Scientist: The target is an endonuclease from Syntrophoarchaeum: MIKYEGRVGIKGSYIILLENSHDKELEVGKLGEIYFRRGFYAYVGSAMSGIEARIARHLRVEKKTFWHIDYILPEMKVLGLIFAELDAKYECVLAEELSSSFDIIDSFGSSDCKCRSHLFFCPDYERLHKGAFRAFLLIP

The starting minibinder is: MKIKYRMRITKKKGRRIFLISLTFLKSDEKTKEEKEKIYKLFLKFIRKAIREFRSSDGDEEEVEEVEV

Predicted starting complex, target first:
């Protein structure tokens, strides 16, 4: 009998780092058509049911579109993931910290919270990556 | 094609932060099939990081090059 490994998932918050190789306009659900500059993006989320399972869901090539990120992932390159085990949702804390340093994609991924956005842009990957890591350090 | 997977875990303020990154060596565009292989490997690396480093008390780093 094979025991299921990872039965107890690591839960918490994460930041997905993406590269957009070309300026493009993409339809993003009810937000309509959004212009995405060439450069780098950080998407903030939480997975209290398990980060690995949530990331696997995001990365599935064949899936139904449900979240705003589902509309952009096929069009961008995943460069990395930063995550931490947390006992509560901290994506709005992370988003607030990132919004102080980086351009936002207004209303992206934030329909069920008070944040202005959960998607951030920077033309410089190293700045964005360092900022994303620093945001985790600032969680109270 | 070759992909470098870097995995880091660091502990700050009693909190473990996992950093997993991809570096694409000499690659621009990827076919749908290549993306699927890359993502499957990425997920395996995430699972490995969780399994092996979740209870680490200090900083750890692992780098792996994989042919896709």
């Amino acid at each position: 009998m094979i025991k299921y490994e990872g039965r107890v998932g690591i839960k918490g918050s994460y930041i997905i780092l993406l590269e957009n190789s070309h300026d493009k306009e993409l339809e993003v659900g009810k937000l309509g058509e959004i212009y995405f500059r060439r450069g780098f993006y950080a998407y903030v989320g939480s997975a209290m049911s398990g980060i690995e399972a949530r990331i696997a869901r995001h990365l599935r090539v064949e899936k139904k579109t449900f979240w705003h990120i589902d509309y952009i992932l096929p069009e961008m390159k995943v460069l990395g993931l930063i995550f931490a085990e947390l006992d509560a949702k901290y994506e709005c804390v992370l988003a607030e910290e990132l919004s102080s340093s980086f351009d936002i994609i207004d209303s992206f991924g934030s329909s069920d919270c008070k944040c202005r956005s959960h998607l951030f842009f920077c033309p410089d990957y190293e700045r964005l990556h360092k900022g994303a890591f620093r945001a985790f350090l600032l969680i109270p | 094609m070759k992909i470098k997977y870097r995995m880091r875990i660091t502990k700050k303020k009693g909190r473990r932060i996992f950093l997993i990154s991809l570096t694409f060596l000499k690659s621009d565009e990827k076919t749908k099939e290549e993306k699927e292989k890359i993502y499957k490997l990425f997920l395996k690396f995430i699972r490995k990081a969780i399994r092996e480093f979740r209870s680490s008390d200090g900083d750890e780093e692992e780098v792996e090059e994989v042919e896709v």

Colleague: All structures and binding changes here are computed by a model that predicts each variant's interface, and none is measured.

Scientist: What does E36Y+I50V do to the starting binder?

Colleague: It is predicted to bind far worse, so the starting sequence remains the baseline. Both mutations lie in the binder's helix. E36 rests against target V61, whereas tyrosine finds no lasting partner. I50 touches target I10 and F83, but the shorter valine reaches only I10, and the binder shifts position. Either loss could be responsible.

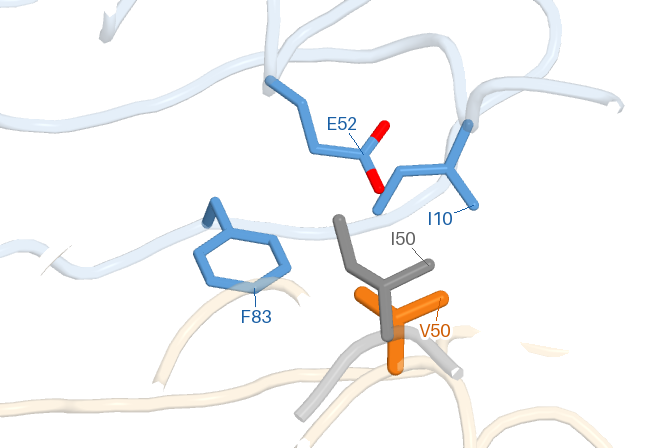
Binder mutation I50V is shown with target I10, E52 and F83, with the old side chain gray, the new one orange and target residues blue. Throughout, dashed lines are the polar contacts of just the one model drawn; a bond that most other predictions lack is treated as absent in the text.

Scientist: How about L19Y+I20Y?

Colleague: The predicted effect is negative. These sit in the binder's second strand, which pairs with a target strand. Y19 gains a hydrogen bond to target H129 but gives up leucine's contact with target F133. Y20 keeps the backbone bond to target L81 and adds contact with target F83. The additions apparently don't repay the losses, which include binder R54's salt bridge to target E85.

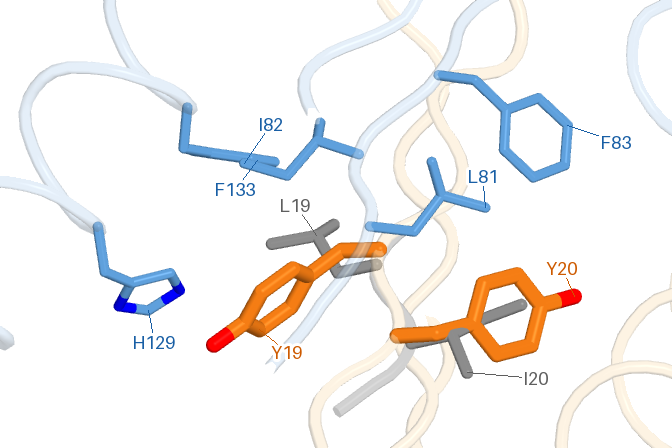
Binder mutations L19Y+I20Y are shown with target L81, I82, F83, H129 and F133.

Scientist: And F24Y+F53M?

Colleague: This design is predicted to bind better and becomes the baseline. On the second strand, Y24 preserves phenylalanine's packing against target K77 and L79, while gaining a hydrogen bond to the backbone of target V78. Helix position 53 has no persistent target contact with either residue. The added hydroxyl is the likelier explanation, though the mutations aren't separated.

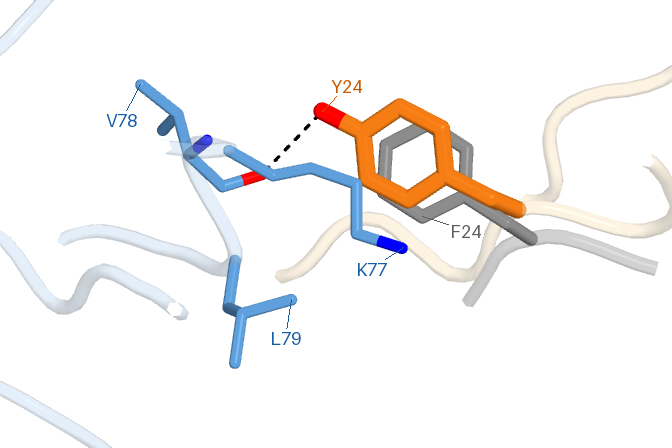
Binder mutation F24Y is shown with target K77, V78 and L79.

Scientist: What happens with R15K+F18V?

Colleague: Predicted binding is about the same, so neither is kept. On the second strand, K15 still bonds to the backbone of target I139, but loses arginine's contacts with target L86 and P140. V18 retains its backbone bond and packing with target F83 while letting go of target I10. Those lost contacts seem dispensable here.

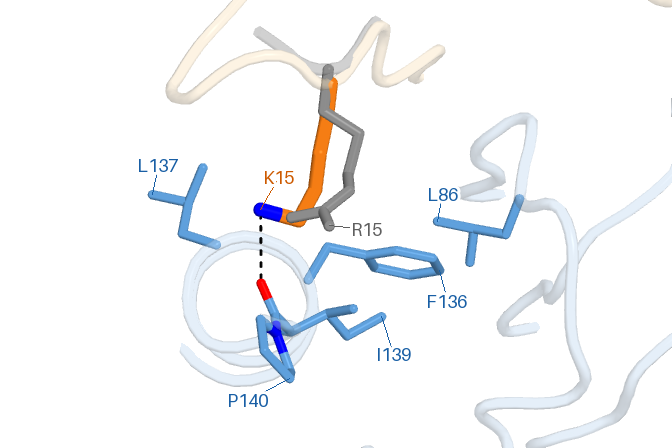
Binder mutation R15K is shown with target L86, F136, L137, I139 and P140.

Scientist: What about L22F+Y39H?

Colleague: That pair is expected to hurt. Strand residue F22 keeps the backbone bond to target L79 but loses leucine's side-chain packing there. In the helix, Y39 lies against target L59 and V78; histidine stays with L59, bonding to its backbone, but leaves V78. Poorer coverage of this hydrophobic patch may be the cost.

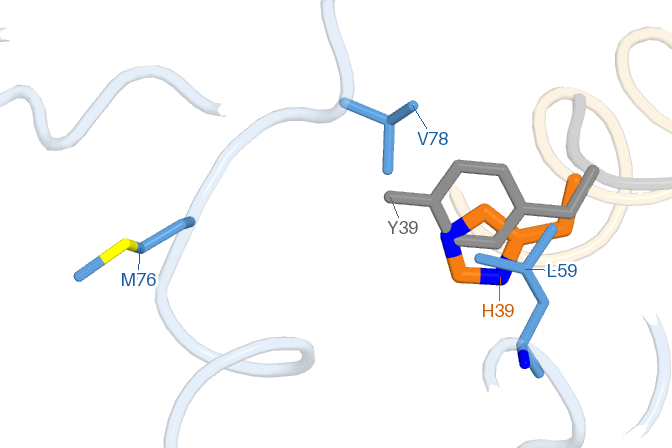
Binder mutation Y39H is shown with target L59, M76 and V78.

Scientist: How does I50L+R54Y compare with the baseline?

Colleague: It is predicted to weaken binding. Leucine at helix position 50 still touches target I10 and F83. One turn along, uncharged tyrosine cannot replace arginine's salt bridge to target E85 and makes no stable contact. That is the more visible loss, although leucine's different shape could also matter.

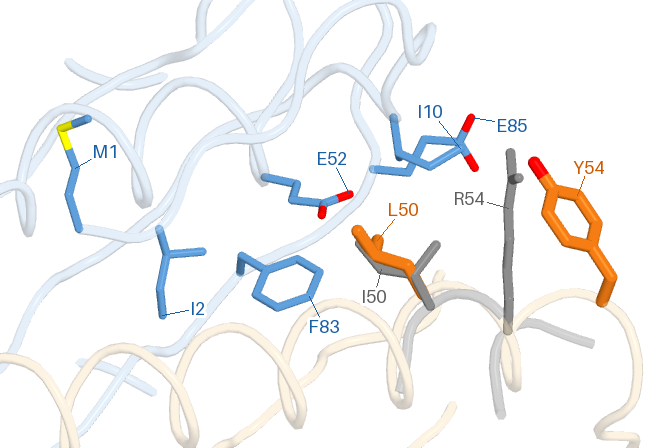
Binder mutations I50L+R54Y are shown with target residues including I10, E52, F83 and E85.

Scientist: What is the result for I20W+K32H?

Colleague: It is predicted to destabilize the complex considerably. W20 keeps the backbone bond to target L81 and adds contact with target G80, but binder F18 loses target I10 and binder I46 loses target F83. The large ring may disturb neighboring packing. In the helix, H32 still touches target V61 but lacks lysine's salt bridge to target E62.

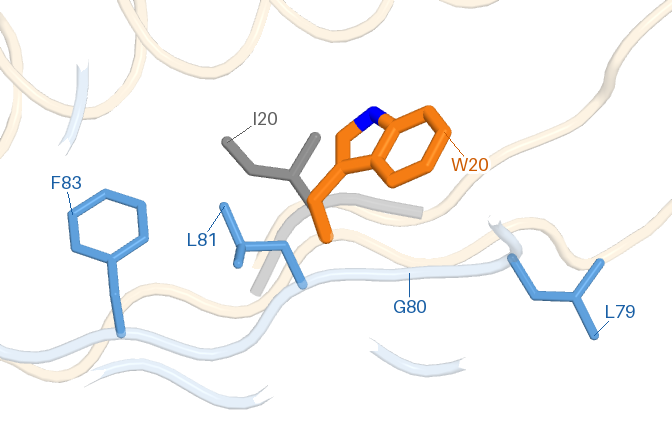
Binder mutation I20W is shown with target L79, G80, L81 and F83.

Scientist: And L22V+I50R?

Colleague: The predicted effect is strongly negative. V22 keeps its backbone pairing but no longer packs against target L79. R50 forms a salt bridge with target E52 and a hydrogen bond to the backbone of target V8, yet abandons target F83, and the binder moves. Polar bonds may be a poor exchange for that hydrophobic contact.

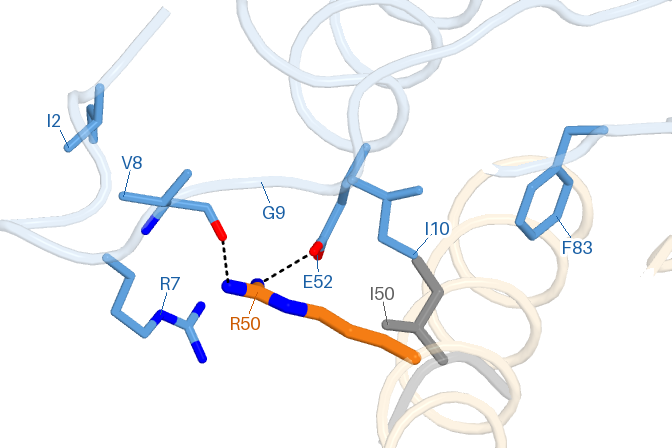
Binder mutation I50R is shown with target residues including V8, I10, E52 and F83.

Scientist: What does I20F+Y24W do?

Colleague: It is predicted to bind much worse. W24 still touches target K77 but loses both the packing against target L79 and tyrosine's bond to target V78. F20 makes only the existing backbone bond, while binder F18 and I46 lose the same contacts as with W20. Every design with an aromatic ring at 20 has fared worse, which suggests limited room, though each carries another mutation.

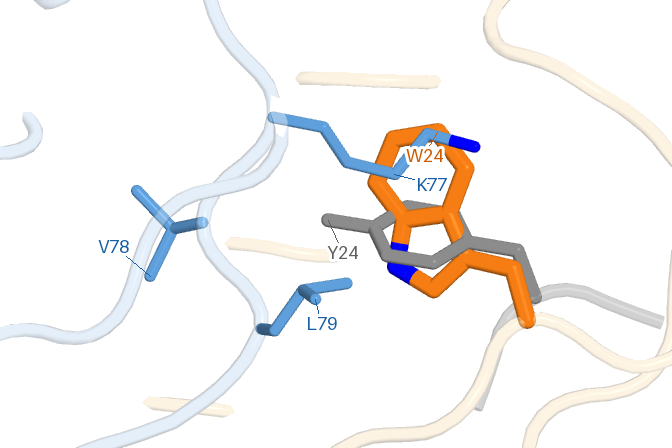
Binder mutation Y24W is shown with target K77, V78 and L79.

Scientist: How about L19E+K35R?

Colleague: This pair is predicted to strengthen binding, and both join the baseline. E19 keeps leucine's contacts with target I82 and F133 and adds a hydrogen bond to target H129. Tyrosine also reached H129 but lost F133, so glutamate's slimmer chain may let it do both jobs. In the helix, R35 packs against target P74, replacing lysine's bond to that backbone. Either mutation could contribute.

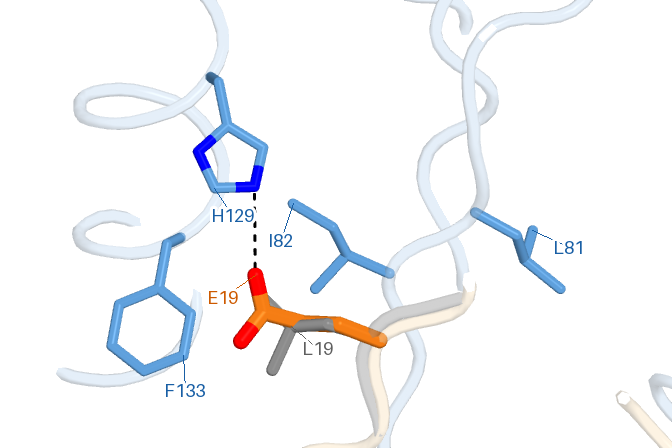
Binder mutation L19E is shown with target L81, I82, H129 and F133.

Scientist: What happens with I46V+I50R?

Colleague: It is expected to hurt badly. Helix residue I46 lies against target E52, I55, L81 and F83, and valine keeps only E52. R50 again trades target F83 for polar bonds to target V8 and E52. The binder shifts, plausibly because its helix has lost so much hydrophobic support.

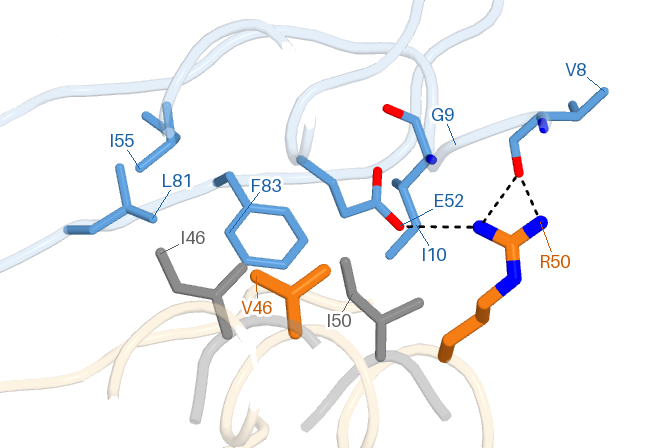
Binder mutations I46V+I50R are shown with target residues including I10, E52, I55, L81 and F83.

Scientist: And I50R+E65D?

Colleague: Predicted binding is far weaker. Position 65, in the binder's third strand, has no regular target contact before or after, which points toward R50. It makes the same exchange of target F83 for polar bonds, and farther along the helix, binder Y39 loses target V78.

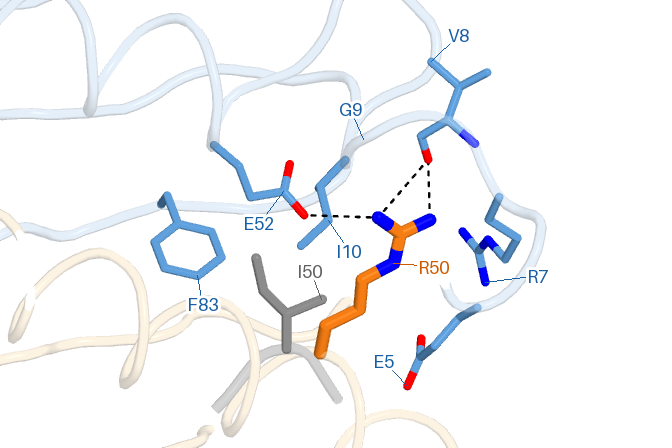
Binder mutation I50R is shown with target residues including V8, I10, E52 and F83.

Scientist: What about I50R+D57E?

Colleague: This is predicted to destabilize the complex greatly. Binder loop position 57 stays clear of the target with either residue. R50 still touches target I10 and pairs with target E52, but misses target F83. The same outcome with different partner mutations strongly suggests that arginine is the problem.

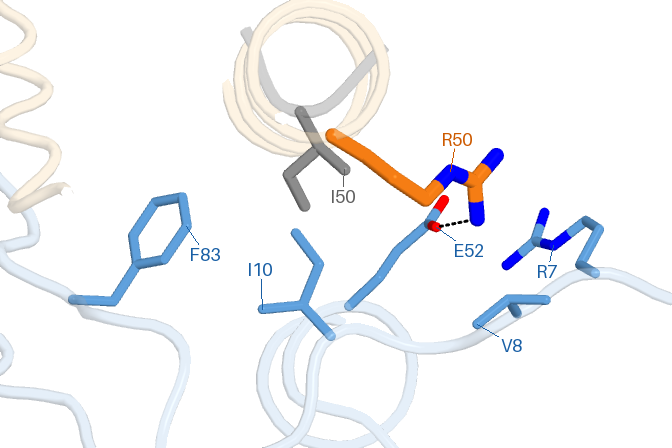
Binder mutation I50R is shown with target R7, V8, I10, E52 and F83.

Scientist: How does K26D+L43I fare?

Colleague: The predicted effect is roughly neutral, and the baseline stands. Binder loop position 26 has no lasting target contact with either charge. In the helix, I43 keeps target I55 and A56 and exchanges target L59 for E52. A similarly sized hydrophobic side chain seems acceptable there.

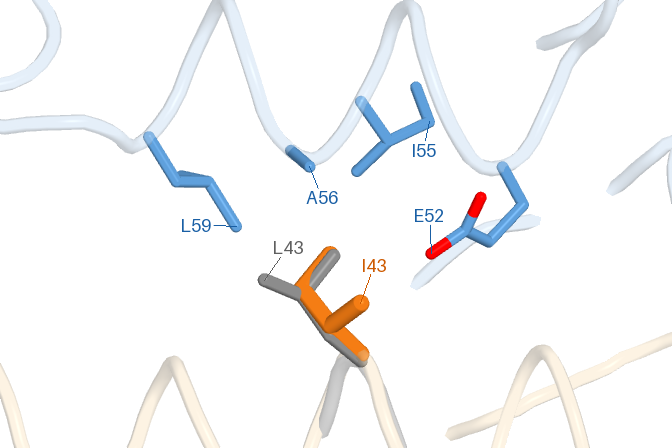
Binder mutation L43I is shown with target E52, I55, A56 and L59.

Scientist: And K32P+K48S?

Colleague: It is predicted to bind worse. In this baseline, binder K32 only grazes target V61, and proline loses even that. Helix position 48 makes no sustained contact either way. These direct contacts explain little. Proline may disturb the helix, since binder Y39 loses its bond to target V78 and binder R54 its salt bridge to target E85.

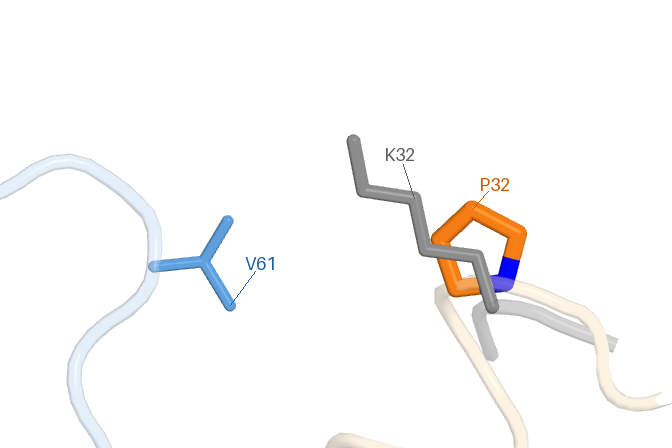
Binder mutation K32P is shown with target V61.

Scientist: What does I20V+R54K do?

Colleague: Binding is predicted to stay about level, so neither is carried forward. V20 keeps the backbone bond to target L81, and its compact, branched shape suits a strand. K54 preserves arginine's contact with target I10 and salt bridge to target E85. Unlike tyrosine, it supplies the positive charge that site seems to favor.

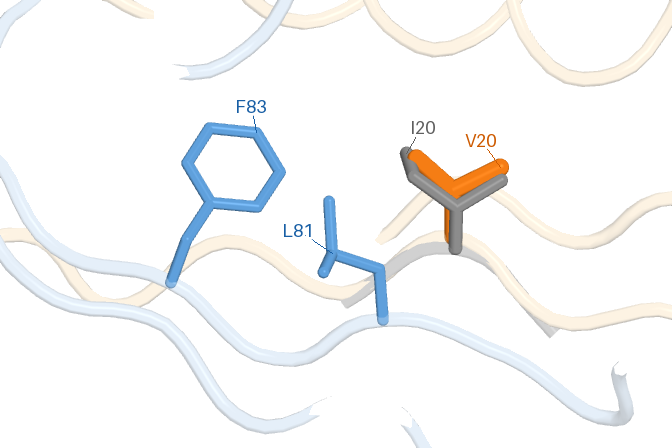
Binder mutation I20V is shown with target L81 and F83.

Scientist: Which design is best overall?

Colleague: The one carrying L19E+F24Y+K35R+F53M, which is predicted to bind far better than the start and has a confidently modelled interface: MKIKYRMRITKKKGRRIFEISLTYLKSDEKTKEEREKIYKLFLKFIRKAIREMRSSDGDEEEVEEVEV

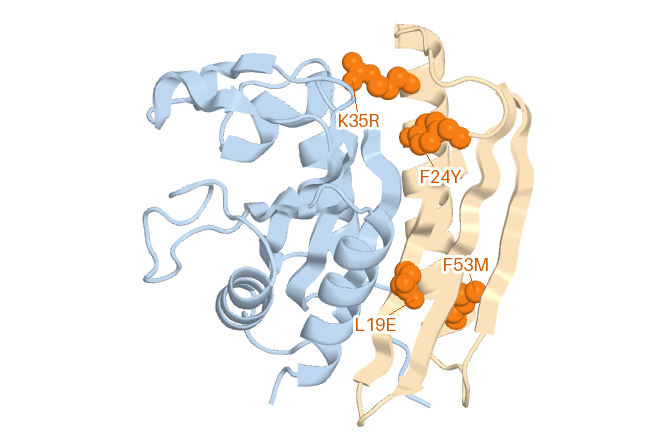
The final complex is shown with the target pale blue, the binder pale orange and the side chains that differ from the start as orange spheres.

Scientist: So what does this target want from a binder?

Colleague: The predictions favor a strand paired with the target's strand, and a helix covering the hydrophobic surface beside it. Binder positions 18, 20 and 22 bond to the backbones of target F83, L81 and L79. Position 20 suits isoleucine or valine, and 22 suits leucine. The favored designs add hydrogen bonds while preserving packing, with binder E19 reaching target H129 and binder Y24 reaching target V78. Binder I17 covers target F133 and F136, while 15 and 18 tolerate lysine and valine.

Along the binder's helix, the predictions favor Y39 and F42 against target L59 and V78, leucine or isoleucine at 43, and isoleucines at 46 and 50 against target F83. Positive charges at binder 47 and 54 complement target E52 and E85.

They disfavor arginine at binder position 50 most clearly. With less certainty, since mutations come in pairs, they also argue against aromatic rings at 20, tryptophan at 24, proline at 32, and shortening 22, 46 or 50 to valine.